# Minibinder variants against an Aspergillus Greek key protein

A loop tyrosine, with a tryptophan and several phenylalanines nearby, marks this site on the target, a beta/gamma crystallin 'Greek key' domain-containing protein from Aspergillus. The starting design was a helical minibinder of 65 residues. Every structure and binding effect here, however believable, was computed rather than measured.

Target sequence: MQLLSILPIAALAGTSLAVNWNVTVYTDTKCTEYKSFFTGNQSYGCFSLESFTPEIQSIRAELPEGWTFDGASGGACDYFHTSGGSGCWTQGQGFKSFQVLQSQN

Starting binder: NEIFERYGLSEEERRDLIRIHRRKVRNGNRMDAESKAIAAEPGDRFIQALFQLQLEYQQELAAQQ

Backbone model:
């Protein structure tokens, strides 16, 4: 019998990287004072927020399952104080860079 | 190329974008003081172009594997 397991496996395997992540950056600590918006569908190794005035104080991450947002107080993804999934993130020193990485585990 | 047209960048903005992009690639994504000063004057349109340019560069590197 033609195995349905082959068809389901092929269908499941074809969709794993189709979703986008979104990162919105704000100048207040409550994700309300919009400044800019970023989106992608692949890991983003580091993006500097140092050009923004005033400094970014909160970030809303909207991530697929298995993705992580990391927010840093340094401008080159150094001094991470925030790491997690989807949510509104803030830290006491503000954000000068971020990365969005797909988990390999 | 296509990013310049998509975001409506002037010739001066295009030169600034390329300069910043090359410096960031060389410096591990850090922005030096000159790059920060250049990026602070243009509006959100310029920053979006920079973000997309570096994303497309990262995608090109990944596709070469």

Each variant was made from the baseline, the best design up to that point, and compared with it. Swaps are always in the binder.

1. F51W enlarged an aromatic side chain in helix 4. The starting design had no reliable placement on the target, so Phe51 had no known partners. The swap was predicted to weaken binding and was dropped. The variant could not be placed reliably either, leaving no contacts to explain the result.

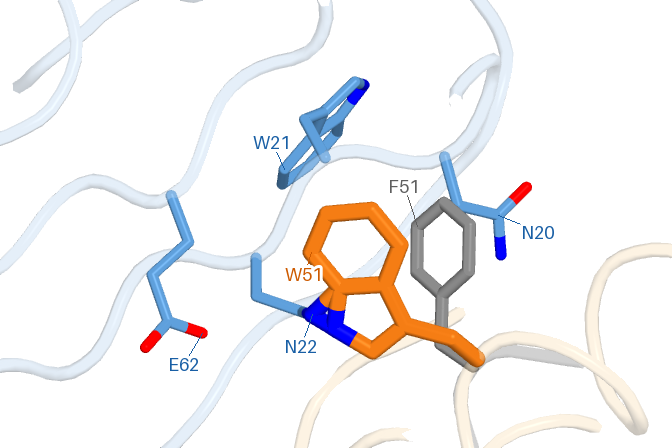
F51W near target Asn20, Trp21, Asn22 and Glu62, with the old binder laid onto the new pose (old side chain gray, new one orange, target residues blue). Here and below, any dashes link polar atoms that lie close in one sampled model; a bond that most other predictions lack is treated as absent in the text.

2. F51M exchanged the same ring, its partners still unknown, for a flexible chain. Predicted binding weakened, and Phe51 stayed. The binding mode remained uncertain, so the cause was unclear.

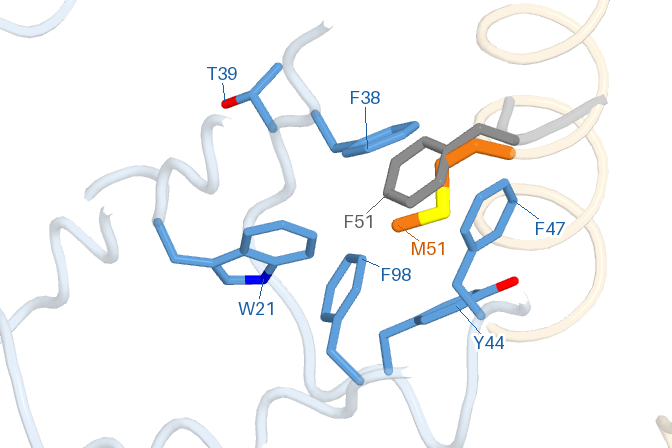
F51M with target Trp21, Phe38, Tyr44, Phe47 and Phe98.

3. K24M removed a positive charge from helix 2, where Lys24 had no assignable contacts. This was predicted to strengthen binding greatly, and the variant became the baseline. The binder now had a credible pose, although Met24 only grazed target Ser48. A long, uncharged chain may have suited the edge of the interface, where lysine could pay a price for being partly shielded from water.

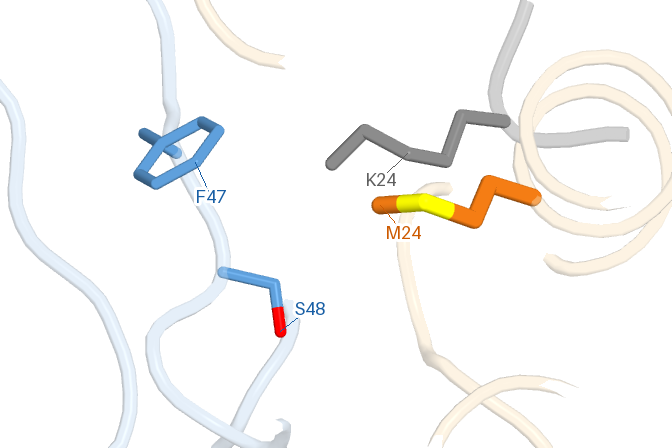
K24M beside target Phe47 and Ser48.

4. P42G replaced a helix 3 proline that made no lasting contact with the target. A large gain in binding was predicted, and the swap joined K24M in the baseline. Gly42 made no lasting contact either. Glycine allows backbone angles that proline forbids, so it may have eased the turn toward helix 4.

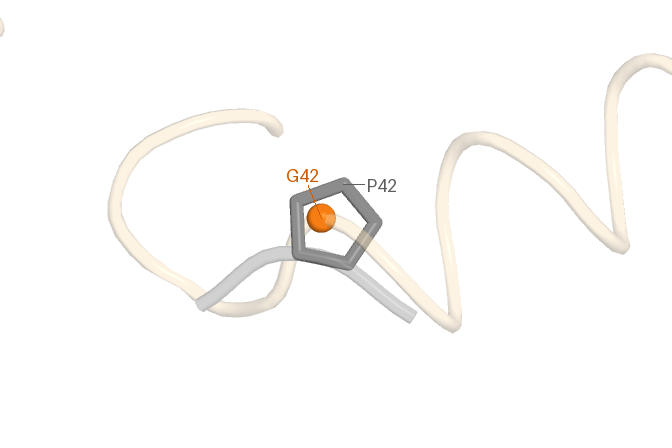
P42G, with no target residue near enough to draw.

5. K36H put a shorter, mostly neutral side chain in helix 3, where Lys36 had rested against target Glu50. The variant was predicted to bind far more weakly and was discarded. It had no dependable pose. Lysine's reach and positive charge probably suited the acidic glutamate, though the modelled contact was packing rather than a salt bridge.

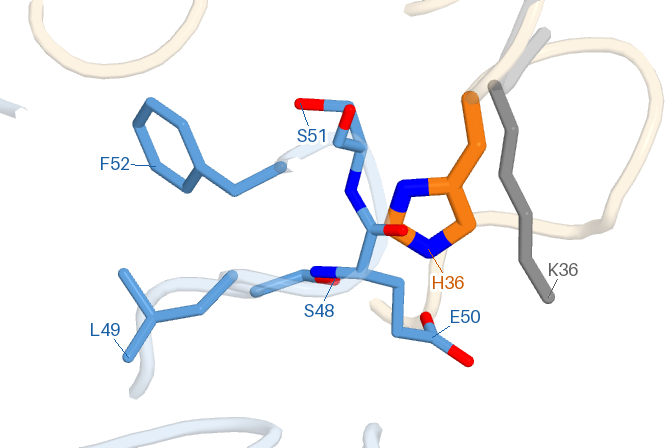
K36H near target Ser48, Glu50 and Ser51, with the variant laid onto the earlier design's pose.

6. F51H changed a residue that now lay against target Trp21, Phe38, Tyr44 and Phe47, with its backbone hydrogen-bonded to Tyr44. Predicted binding fell sharply, so the baseline stood. The binder's placement became uncertain. Histidine is smaller and more polar than phenylalanine, and likely made a poor filling for this aromatic pocket.

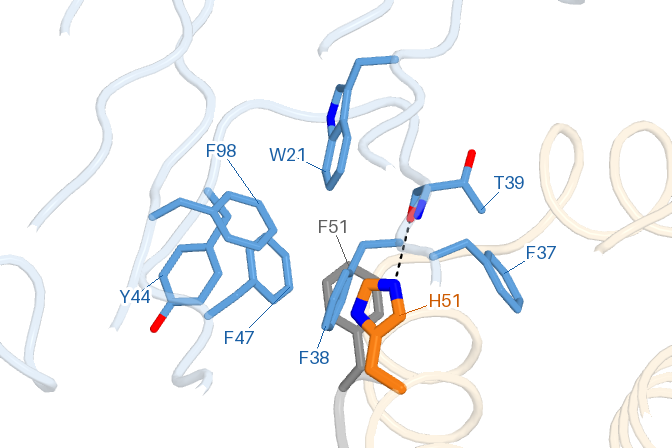
F51H among target Trp21, Phe38, Tyr44 and Phe47.

7. F51W was tried on the K24M+P42G baseline, where Phe51 touched those four aromatic residues. It was predicted to weaken binding greatly and was rejected. No trustworthy pose remained. The double ring may have been too bulky, suggesting that aromatic character alone was not enough.

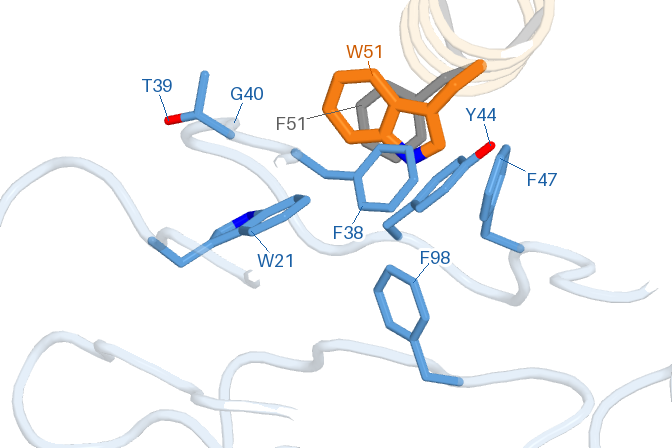
F51W with target Trp21, Phe38, Tyr44 and Phe47.

8. F51M replaced the same pocket-filling ring on that baseline. Much weaker binding was predicted, and Phe51 was retained. This variant also lacked a reliable pose. Methionine is hydrophobic but has no flat face, so the three replacements together suggested a need for phenylalanine's size, shape and nonpolar surface.

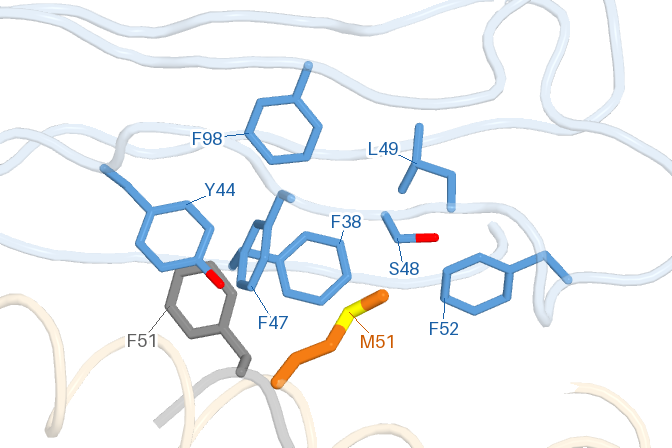
F51M near target Phe38, Tyr44, Phe47 and Phe98.

9. A39Q lengthened a helix 3 residue that had just brushed target Ser51. The swap was predicted to weaken binding severely and was not kept. Gln39 packed against Ser51 and hydrogen-bonded to it, but binder Asn29 lost its contact with target Cys46, and binder Met31 its packing on target Glu50. The larger side chain may have displaced the binder's loop, costing more than the new bond supplied.

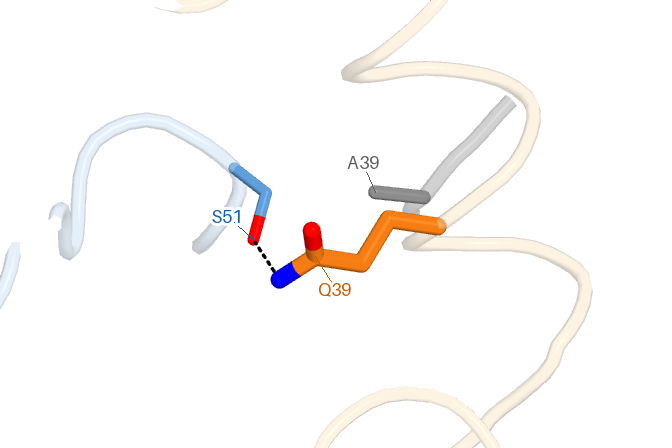
A39Q beside target Ser51.

10. I20V trimmed one carbon from a helix 2 residue with no persistent target contact. Predicted binding strengthened, and the baseline became I20V+K24M+P42G. Val20 also stayed clear of the target. Contacts did not explain the gain, which may have come from packing within the binder.

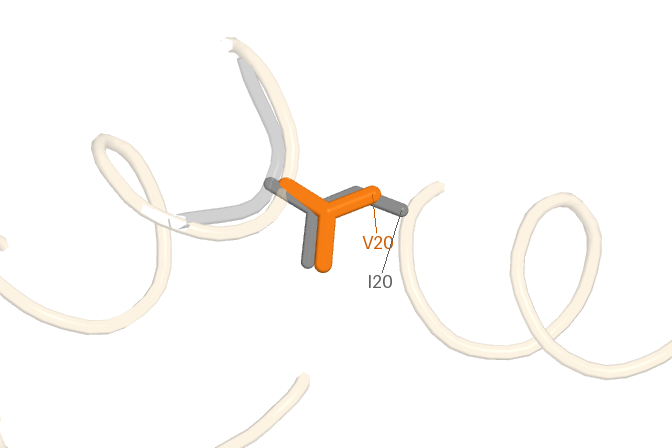
I20V, with no target residue in drawing range.

11. Y7F removed the hydroxyl from a helix 1 tyrosine that lay away from the interface. Predicted binding was essentially unchanged, and the swap was not adopted. Phe7 found no target partner, so the hydroxyl appeared dispensable.

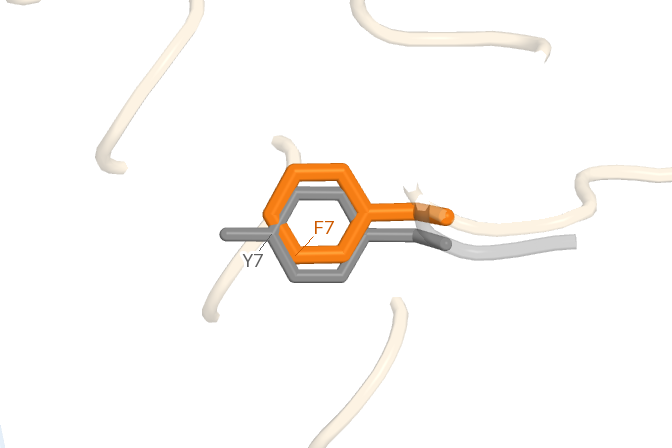
Y7F, with no target residue close enough to show.

12. E56Q neutralized a helix 4 glutamate that had no regular partner on the target. It made little difference to predicted binding, and the baseline held. Gln56 gained no contact, while binder Gln58 lost its hydrogen bond to the backbone of target Cys46. That one bond was apparently not essential.

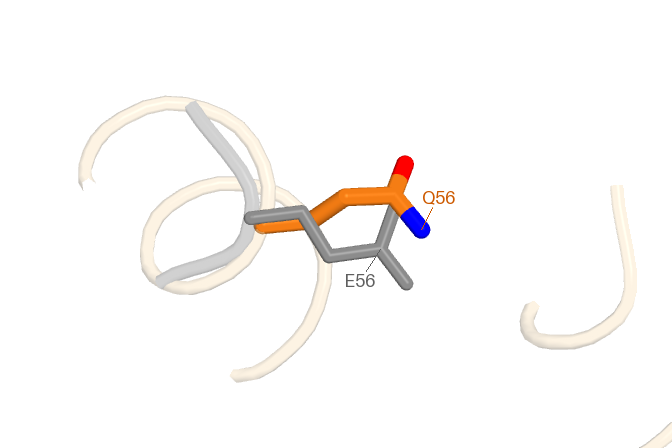
E56Q, without any target residue near enough to draw.

13. N29W placed a large ring in the loop after helix 2, where Asn29 now leaned on target Ala76. Binding was predicted to stay about level, so Asn29 remained. Trp29 lay on target Cys46 instead, and binder Gln59 gained packing against target Gln42. The position seemed to have room for bulk, but the new contacts brought no net benefit.

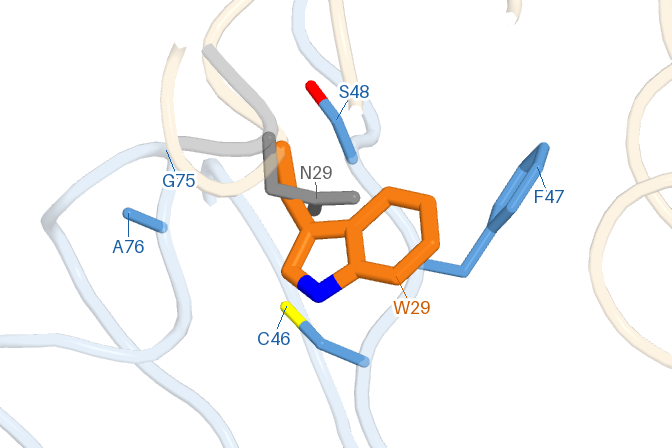
N29W with target Cys46, Phe47, Gly75 and Ala76.

14. Q58L changed a helix 4 glutamine that packed on target Tyr44 and hydrogen-bonded to the backbone of Gly45 and Cys46. A large loss of binding was predicted, and the swap was dropped. Leu58 touched Tyr44 and Gly45, but its side chain could form neither bond, and binder Asp44 also lost its hydrogen bond to target Ser36. Leucine probably covered polar backbone groups without satisfying them.

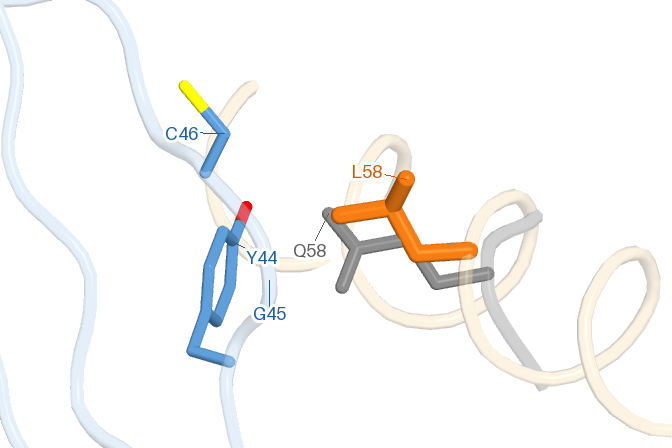
Q58L against target Tyr44, Gly45 and Cys46.

15. E41K reversed the charge of a helix 3 residue that made no consistent target contact. Predicted binding hardly moved, and Glu41 was kept. Lys41 did not engage the target either, which likely explained why the charge mattered so little.

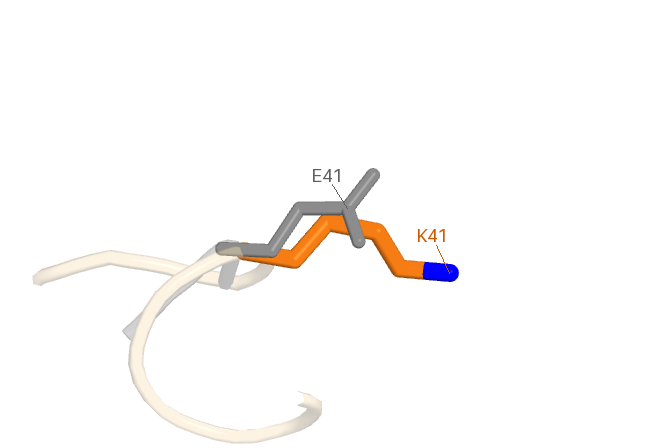
E41K, with no target residue close enough to appear.

16. M31R introduced a charge into the binder's loop. Met31 had nestled against target Ser48, Glu50 and Ser51, with its backbone hydrogen-bonded to Glu50. The swap was predicted to weaken binding greatly and was discarded. The pose became unreliable. Despite the nearby glutamate, arginine's bulky, strongly hydrated tip probably fitted worse than neutral methionine.

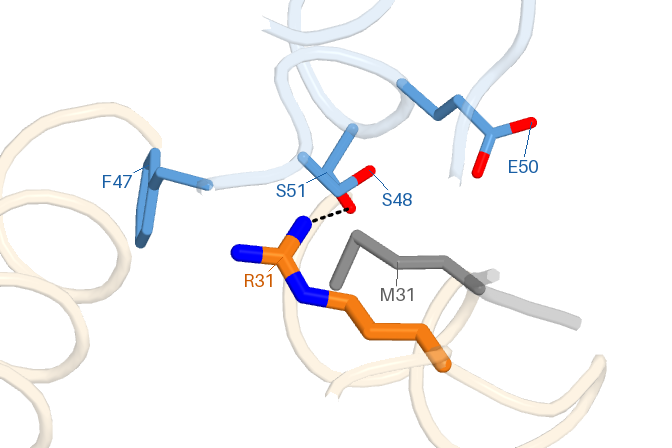
M31R near target Phe47, Ser48, Glu50 and Ser51.

17. M24G removed the helix 2 side chain that lightly touched target Ser48. Predicted binding dropped steeply, so Met24 stayed. Gly24 had no stable contact. Binder Asn29 left target Ala76 and hydrogen-bonded to the backbone of Cys46, Gln58 lost its bond to that backbone, and binder Gln54 gained packing on target Phe47. Since both lysine and glycine fared poorly, methionine's nonpolar bulk and support for the helix probably mattered, beyond the mere absence of charge.

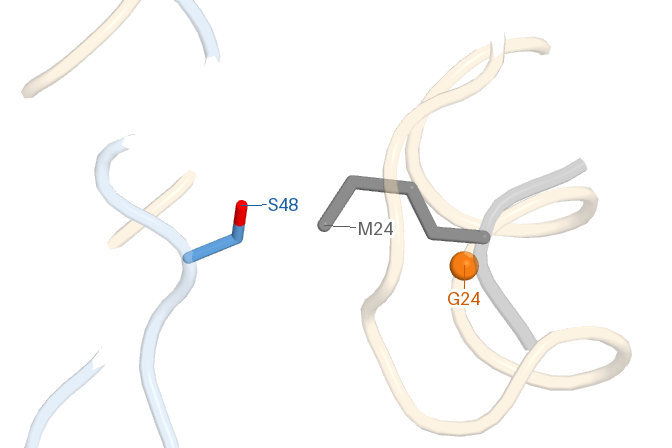
M24G beside target Ser48.

The best design overall was I20V+K24M+P42G. It had a confidently modelled interface and was predicted to bind far more strongly than the start, although none of its three swaps made substantial contact with the target.

Final binder: NEIFERYGLSEEERRDLIRVHRRMVRNGNRMDAESKAIAAEGGDRFIQALFQLQLEYQQELAAQQ

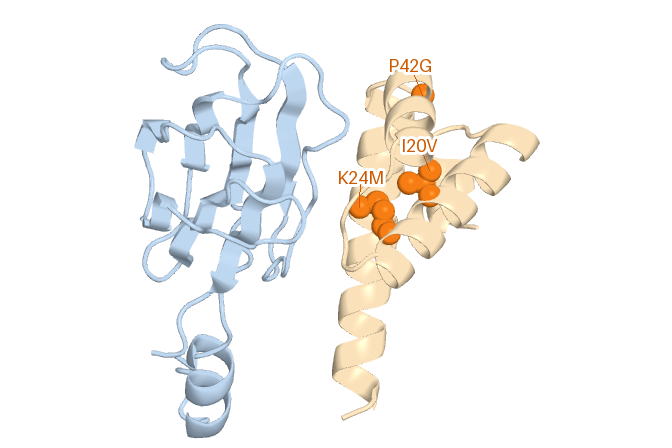
The final complex, with the target pale blue, the binder pale orange and the side chains that differ from the start as orange spheres.

Against this target, the predictions favored a phenylalanine at binder position 51, seated among target Trp21, Phe38, Tyr44 and Phe47, and a glutamine at 58 to hydrogen-bond with the target's loop backbone. Binder Ile47 and Leu55 extended the hydrophobic packing, while Asp44, Gln48 and Gln59 hydrogen-bonded to target Ser36, the Phe37 backbone and Gln42, respectively. Those five were never varied, nor was binder Arg30, which formed a salt bridge with target Asp78.

Around target Ser48, Glu50 and Ser51, the predictions favored methionines at binder positions 24 and 31, lysine at 36 and a small alanine at 39. Away from the interface, they preferred Val20 and Gly42. The changes they argued against were a larger, more polar or nonaromatic residue at 51, leucine at 58, a positive charge at 24 or 31, glycine at 24, histidine at 36, and extra length at 39, even when it added a hydrogen bond.